A tyrosine on one of the target's strands marks this binding site, which it shares with valines, serines and a nearby histidine flanked by leucines. The target is a carbapenem self-resistance CarG family protein from an unclassified Paraburkholderia, and the binder is a nanobody. Every structure and binding outcome here is computed, not measured.

Target sequence: MKPLLPARSLSLSLALAACCTLTYAAPAVQGARVIPVNNGINTLKLQGQHAMAVRAWRENFNAHGFDVVTMYVQDGGAKPGAWNIVPVFDHDAVKPEHLEIVASGGADCMLRDFRLVSAADGKSTSLVTATRDMGDSYADAAKVRFDYYVLTENDEGSAGHPRMYFEWKSSRTASRPYCDVNDAFRDELHLGPTSGQGGAGGE

Starting nanobody: QVQLVESGGGLVQAGGSLRLSCAASGSISDFPFVGWYRQAPGKQRELVAAIIVYFMTIYADSVKGRFTLSRDNAKNTVYLQMNSLKPEDTAVYYCNVKGKDEYWGQGTQVTVSS

A model of the two together, with the target as the first chain:
């Protein structure tokens, strides 16, 4: 009564090229988490390798200071033990590579922020950025665009890319305007705030 | 352009189970958001379960432990297995994908009788 593996068992796997493969639906991955990125040095793993994210405030002595985040992986290049930058490759034909991620805004609302998300098995990592148009002011709701990136490995060593980088995959405009992009992350993507300085002026 | 077709709704007694399917006319793995919403009469549409950021599965608190979201990329289909159904699960269930554009199915009615 349990013919779990008849010749049709498979989905992603079967060899019987002349046999129709049966693909079972994979269960949803449990335990994926938003990775907190606090001010200072944040140690983490990317694809099983030691990594760090450094988040630093760029002081402006008014409400328009901003955070800069840079990410690094150990052994991401030819020299064993060396730290290498994990950059972001955007869908911008003029300036596709960025070495940093910025979170910024004003006293009332964050206009740009991000989420870093890792699968429970450690084999997938996504970066999502949210960017609001300036609109009429920092305090007014305006259009928000999400940009989605997936951590990509350059295992073949193709020139022009490092071992690991975030590769742009798609963009989406939020379903409605927002003032603070962290509300867009919460309401549209169900991604809570990143720890640290996100939303500093949101009181 | 992507078309979404839901199936598997119907009438079921409390404590029963249903499995919803959403077949897409294109690749669902290309969408960073794929999931199910529901809307009961007189209520706002609410998220039930979704795969977000290409791989992260989330559930509304009201369905955790009872509902399981899964997908079959080879068939471009996403499934919602609904167990231990309650009368408050009665709603129209909508398949949704969000990428550059957003697409919705026409909805399938789920009715849970006491």
């Amino acid at each position: 009564m349990k013919p779990l593996l008849p010749a049709r068992s498979l989905s992603l796997s079967l060899a019987l090229a002349a046999c129709c493969t049966l693909t079972y639906a994979a269960p949803a991955v449990q335990g994926a988490r938003v990775i907190p990125v606090n001010n200072g040095i944040n140690t983490l793993k990317l694809q099983g390798q030691h990594a760090m994210a450094v988040r630093a405030w760029r002081e402006n002595f008014n409400a328009h200071g901003f955070d800069v985040v840079t990410m690094y992986v150990q052994d991401g290049g030819a020299k064993p033990g060396a730290w290498n930058i994990v950059p972001v490759f955007d869908h911008d034909a003029v300036k596709p590579e960025h070495l940093e991620i910025v979170a910024s805004g004003g006293a009332d609302c964050m206009l740009r922020d991000f989420r870093l998300v890792s699968a429970a098995d450690g084999k997938s990592t996504s970066l999502v950025t949210a960017t609001r148009d300036m609109g009429d002011s920092y305090a007014d709701a305006a259009k928000v665009r999400f940009d989605y990136y997936v951590l990509t490995e350059n295992d073949e060593g193709s020139a022009g890319h490092p071992r690991m980088y975030f590769e742009w995959k798609s963009s989406r405009t939020a379903s409605r305007p927002y003032c603070d992009v962290n509300d867009a992350f919460r309401d549209e993507l169900h991604l809570g705030p990143t720890s640290g300085q996100g939303g500093a002026g949101g009181e | 352009q992507v078309q979404l077709v839901e199936s598997g709704g119907g009438l079921v007694q409390a404590g029963g189970s249903l499995r919803l399917s959403c077949a897409a006319s294109g690749s669902i793995s290309d969408f960073p958001f794929v999931g199910w919403y529901r809307q009961a009469p007189g209520k706002q549409r609410e998220l039930v379960a979704a795969i977000i950021v290409y791989f992260m599965t989330i559930y509304a608190d009201s369905v955790k432990g009872r509902f399981t979201l899964s997908r079959d990329n080879a068939k471009n289909t996403v499934y919602l297995q609904m167990n231990s159904l309650k009368p408050e699960d009665t709603a129209v269930y909508y398949c949704n994908v969000k990428g550059k554009d957003e697409y919705w199915g026409q909805g399938t009615q789920v009715t849970v009788s006491s």

Numbering is sequential along each chain, with no antibody scheme. The nanobody leads with CDR2, whose Tyr54 rests against that tyrosine, target Tyr148. Each round modifies the template, meaning the best design so far.

## Round 1: F33K and G99I

Problem: Does predicted binding survive F33K and G99I intact?

Solution: No, it weakens sharply. Phe33 in CDR1 only grazes target Glu188 and Leu189, and Gly99 in CDR3 grazes target Ser171 and Arg172. The variant cannot be placed reliably, and those light contacts don't reveal which substitution is responsible. Both are dropped.

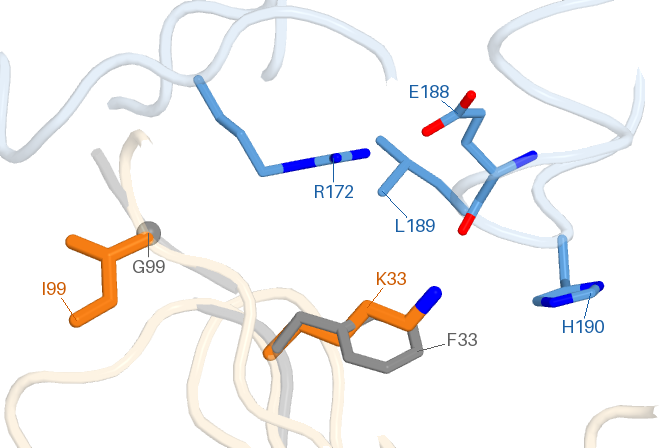
F33K and G99I overlaid on the template's pose, with old side chains gray, new ones orange, and target Arg172, Glu188, Leu189 and His190 blue. Here and below, any dashes link polar atoms that lie close in one sampled model; the discussion ignores those that don't recur across predictions.

## Round 2: F55L

Problem: What is the expected effect of F55L on binding?

Solution: It is expected to diminish binding. Phe55 in CDR2 lies across target Val117 to Ala119 and Ser124 to Ser126. With leucine, the binding geometry becomes uncertain, so this particular template may depend on the broad ring. Phe55 stays.

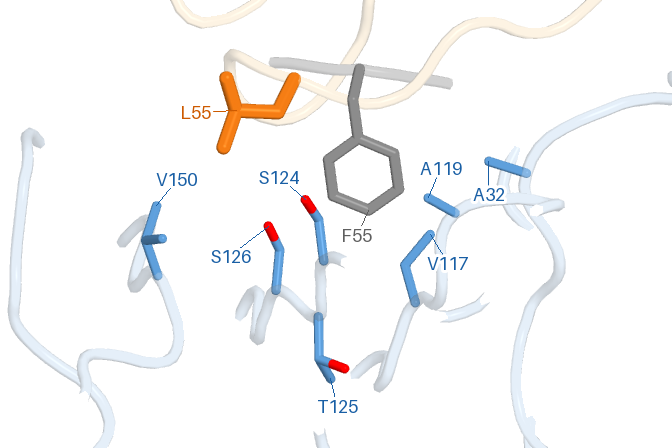
F55L beside target Val117, Ala119, Ser124 and Ser126.

## Round 3: K98E

Problem: Does the K98E variant retain less predicted affinity than the template?

Solution: Yes, it retains less. Lys98 in CDR3 leans against target Arg172. Glutamate looks like a natural partner for arginine, yet no convincing complex emerges, so simple charge pairing doesn't explain the result. Lys98 stays.

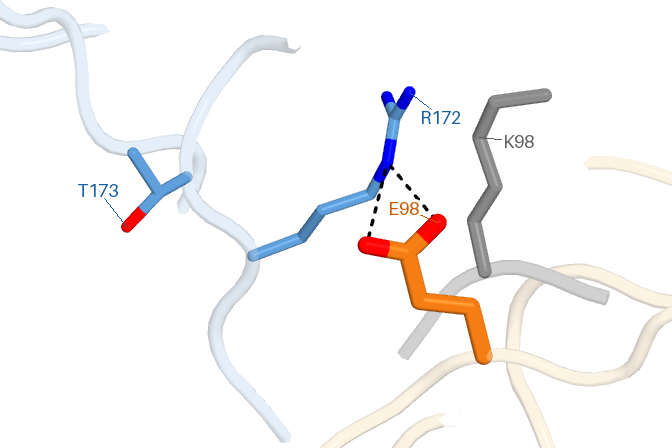
K98E beside target Arg172 and Thr173.

## Round 4: V53W

Problem: Does modelled binding survive V53W intact?

Solution: No, it weakens greatly. Valine at this CDR2 position nestles against target Val117, Ser126 and Val128, with a backbone hydrogen bond to Ser126. The variant finds no dependable fit, probably because tryptophan is too bulky for the space, and is discarded.

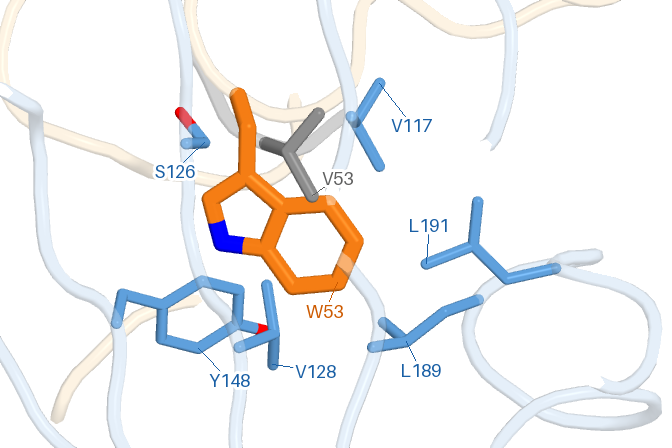
V53W overlaid on the template's pose, with target Val117, Ser126, Val128 and Tyr148.

## Round 5: I52F

Problem: What should we expect I52F to do to binding?

Solution: It is predicted to diminish binding. Ile52 in CDR2 makes a hydrophobic contact with target Leu191, while the phenylalanine variant has no trustworthy placement. Both side chains are greasy, which suggests that shape matters here. Ile52 remains.

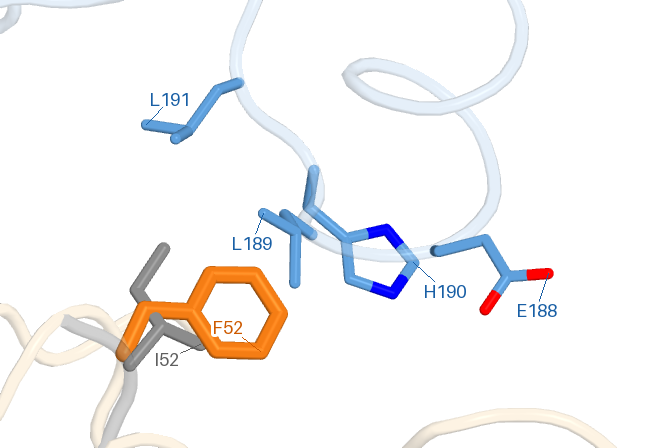
I52F overlaid on the template's pose, with target Leu189, His190 and Leu191.

## Round 6: Y54W and I58Y

Problem: Does the variant with Y54W and I58Y retain less predicted affinity than the template?

Solution: No, it holds more, and becomes the template. Trp54 keeps the contacts with target Tyr148, Val150 and Lys169, gives up a hydrogen bond to Ser170 and reaches Ser126. Tyr58, also in CDR2, meets target His190 as isoleucine did.

Larger aromatic surfaces plausibly cover these patches better, even though the nanobody's Val53 loses its packing against target Ser126 and Val128. Neither substitution can be credited alone.

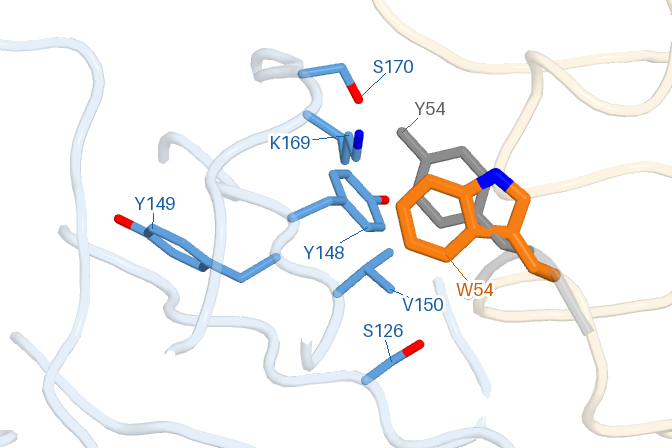
Y54W among target Ser126, Tyr148, Val150 and Lys169.

## Round 7: V53N and Y58E

Problem: Does predicted binding come through V53N and Y58E intact?

Solution: No, it falls steeply. Val53 touches target Val117 and Tyr58 rests on target His190, but the variant's position is unresolved. Polar replacements may be costly to bury at these spots, though either could account for the loss. Neither is kept.

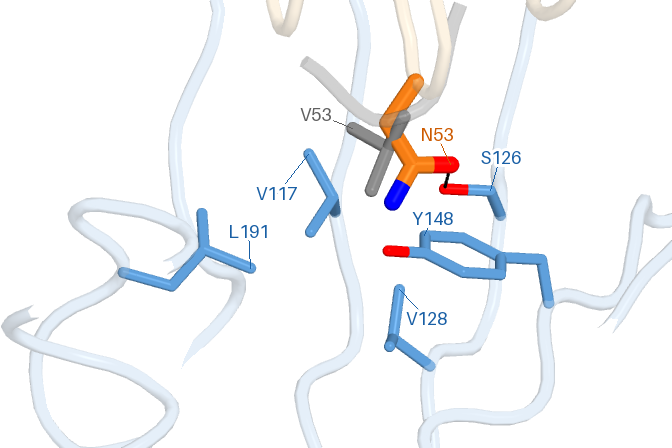
V53N near target Val117, Ser126 and Val128.

## Round 8: G99S

Problem: What is the expected effect of G99S?

Solution: It is expected to have essentially no effect on binding. Like glycine, serine only brushes target Ser171 and Arg172, now along with Ser170, so a small side chain seems tolerable at this edge. A salt bridge appears between the nanobody's Glu102 and target Arg172 without a clear benefit. The template keeps Gly99.

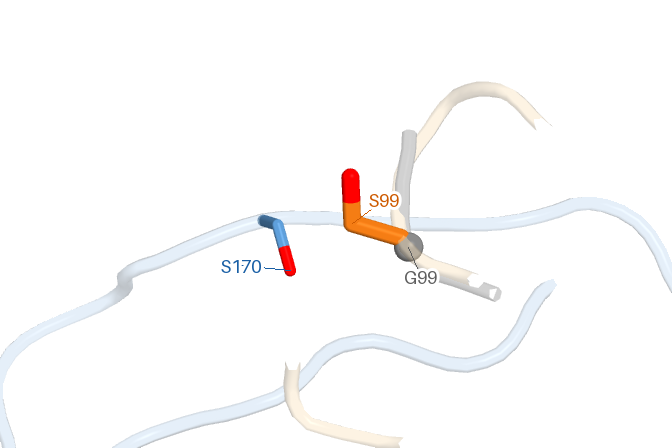
G99S beside target Ser170.

## Round 9: F55Y

Problem: Does the F55Y variant retain less computed affinity than the template?

Solution: No, it retains about the same. Tyrosine preserves much of phenylalanine's packing and adds hydrogen bonds to target Ser126 and the backbone of Val117. Meanwhile, the nanobody's Val53 regains target Val128 but loses its backbone hydrogen bond to Ser126. Gains and losses may cancel, and Phe55 stays.

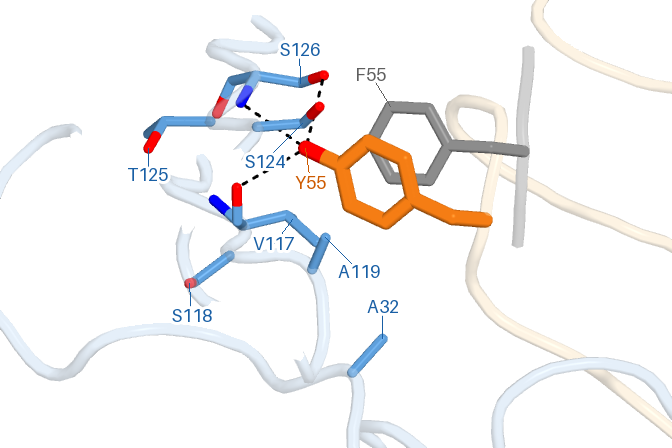
F55Y with target Val117, Ser118, Ala119, Ser124 and Ser126.

## Round 10: W54K

Problem: Does modelled binding survive W54K intact?

Solution: No, it weakens severely. Trp54 spans target Ser126, Tyr148, Val150 and Lys169, whereas lysine yields no credible complex. A thin, charged chain probably cannot replace an aromatic face, and target Lys169 may repel it. Trp54 is retained.

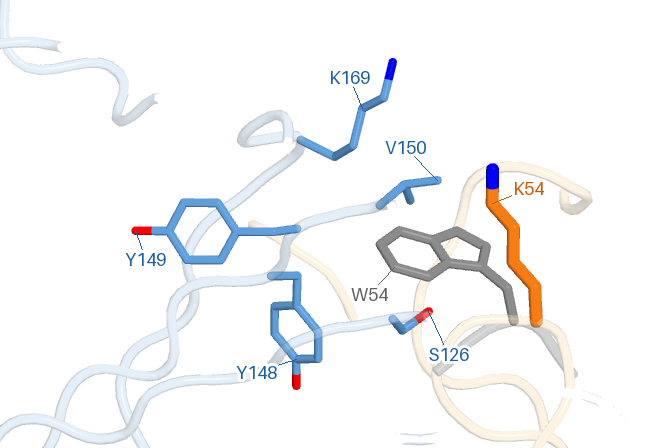
W54K overlaid on the template's pose, with target Tyr148, Val150 and Lys169.

## Round 11: I52L

Problem: How is I52L expected to affect binding?

Solution: It is expected to diminish binding. Ile52 now touches target Leu189 and Leu191, but leucine reaches only Leu189. Target Ser126 also loses its backbone hydrogen bond with the nanobody's Val53 and its contact with Trp54. Moving a side-chain branch apparently unsettles the neighbouring loop, and Ile52 stays.

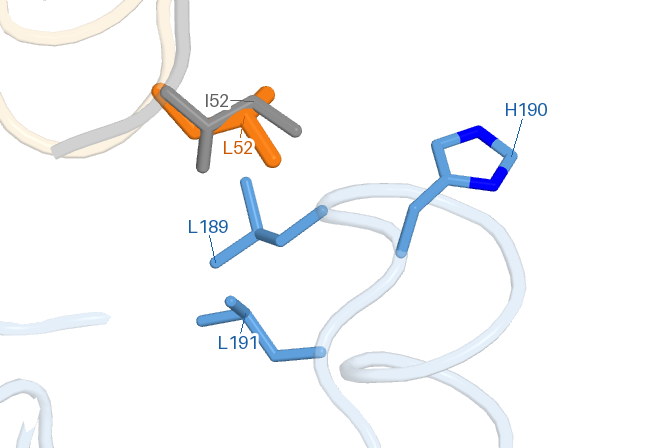
I52L beside target Leu189, His190 and Leu191.

## Round 12: F55N and K100N

Problem: Does the variant with F55N and K100N retain less predicted affinity than the template?

Solution: Yes, far less. Phe55 covers a broad patch around target Val117, while Lys100 in CDR3 merely skims target Ser170 and Ser171. The variant cannot be positioned with confidence. Lost hydrophobic packing at 55 is the likelier cause, but the pair is tested together, and both are dropped.

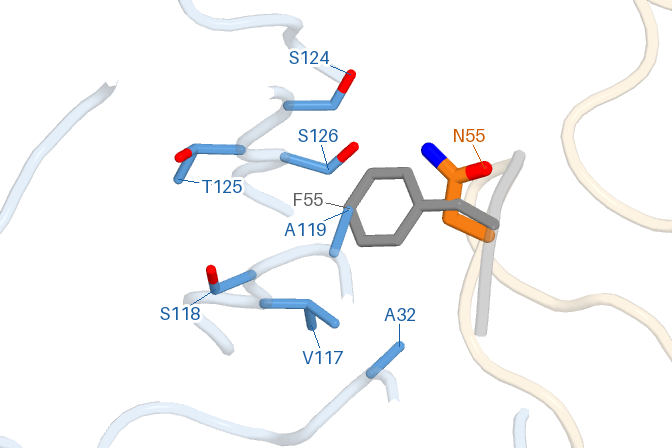
F55N overlaid on the template's pose, with target Ala32, Val117, Ala119 and Ser126.

## Round 13: F33R and M56Y

Problem: Does predicted binding survive F33R and M56Y intact?

Solution: No, it weakens. Arg33 turns a glancing contact into a hydrogen bond with the backbone of target Glu188. In CDR2, Tyr56 keeps methionine's contacts with target Ala32, Arg33, Val117 and Leu191, and the nanobody's Val53 regains target Val128. These contacts don't explain the decline. The template is unchanged.

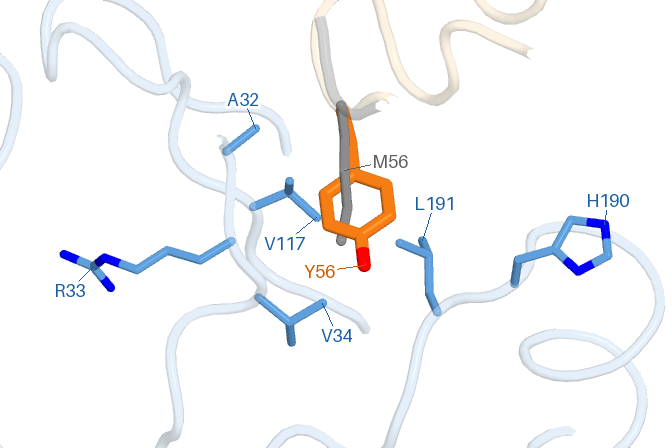
M56Y among target Ala32, Arg33, Val117 and Leu191.

## Round 14: F55L

Problem: What is the expected effect of F55L on the current template?

Solution: It is expected to enhance binding greatly, and is carried forward. Leucine lets go of target Ala32 but holds the rest of phenylalanine's patch. The nanobody's Val53 packs against target Ser126 and Val128 again, and its Glu102 meets target Arg172, although Trp54 slips off Ser126.

The same substitution lowers predicted binding in round 2, and the only difference is the presence of Trp54 and Tyr58. With those larger residues installed, a smaller one at 55 may let CDR2 settle more closely.

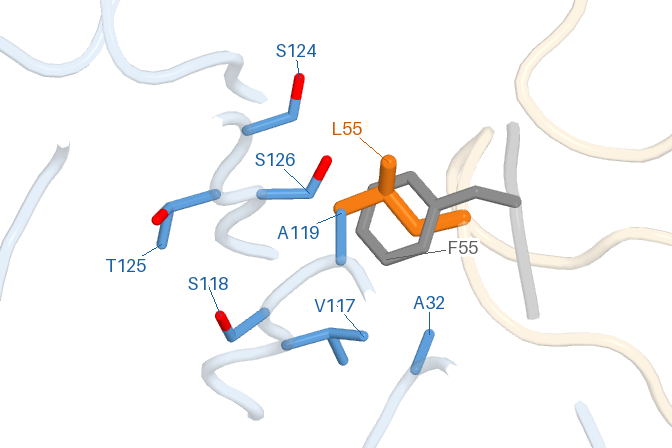
F55L with target Ala32, Val117, Ser118, Ser124 and Ser126.

## Round 15: I52L

Problem: With Leu55 in place, does the I52L variant retain less modelled affinity than the template?

Solution: Yes, much less. Ile52 here contacts target Leu189, His190 and Leu191, and leucine leaves the nanobody without a reliable docking position. Together with rounds 5 and 11, this suggests that the site suits isoleucine's branching close to the backbone. Ile52 is kept.

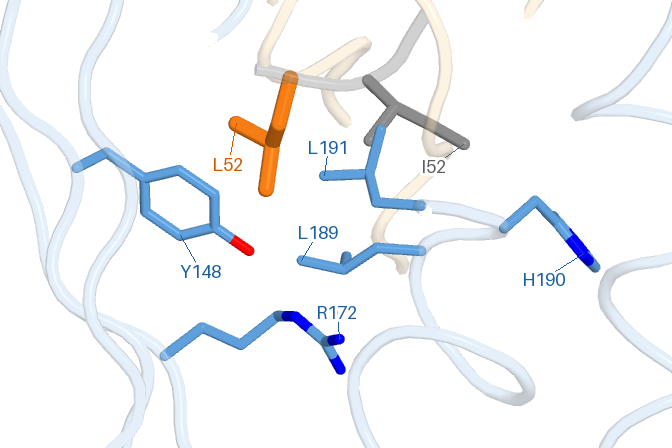
I52L near target Tyr148, Leu189, His190 and Leu191.

## Round 16: F33N

Problem: Does predicted binding survive F33N intact?

Solution: Yes, and it improves. Where phenylalanine hardly reaches target Glu188 and Leu189, asparagine forms a hydrogen bond with target Tyr148. The nanobody's Lys100 also gains a backbone hydrogen bond to target Ser170. A compact polar group with a partner seems more useful here than a mostly idle ring, and Asn33 joins the template.

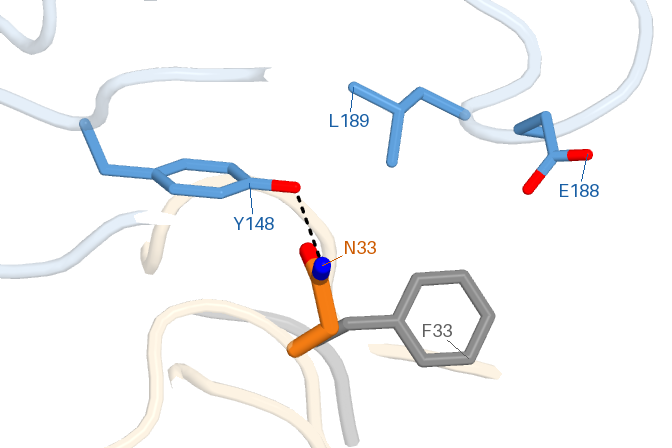
F33N with target Tyr148, Glu188 and Leu189.

## What this target wants

The best design carries F33N, Y54W, F55L and I58Y. It is predicted to bind far better than the starting nanobody, with a confidently modelled interface.

Final sequence: QVQLVESGGGLVQAGGSLRLSCAASGSISDFPNVGWYRQAPGKQRELVAAIIVWLMTYYADSVKGRFTLSRDNAKNTVYLQMNSLKPEDTAVYYCNVKGKDEYWGQGTQVTVSS

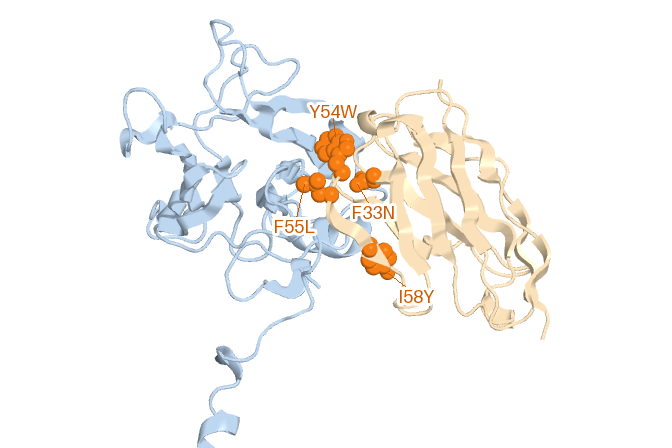
The whole final complex, with the target pale blue, the nanobody pale orange and the side chains that differ from the start as orange spheres.

The predictions favor a hydrophobic, closely fitted CDR2. That means isoleucine at 52 against target Leu189 to Leu191, a compact valine at 53 against target Val117 and Val128, and a broad aromatic at 54 over target Tyr148, Val150 and Lys169. Met56 meets target Val117 and Leu191, while Tyr58 and framework Leu47 rest on target His190. Leucine is favored at 55 once Trp54 and Tyr58 are present.

Around this core, the favored design makes polar contacts. Asn33 bonds to target Tyr148, and CDR3 engages target Ser170 to Arg172 through backbone hydrogen bonds, packing from Lys98 and a salt bridge from Glu102.

The predictions argue against leucine or phenylalanine at 52, great bulk at 53, lysine at 54 and glutamate at 98. Long basic residues at 33, asparagine at 53 or 55, and glutamate at 58 are also suspect, though each appears only in a pair. Above all, they favor judging a side chain with its neighbours, since a substitution that lowers predicted binding in one template can raise it in another.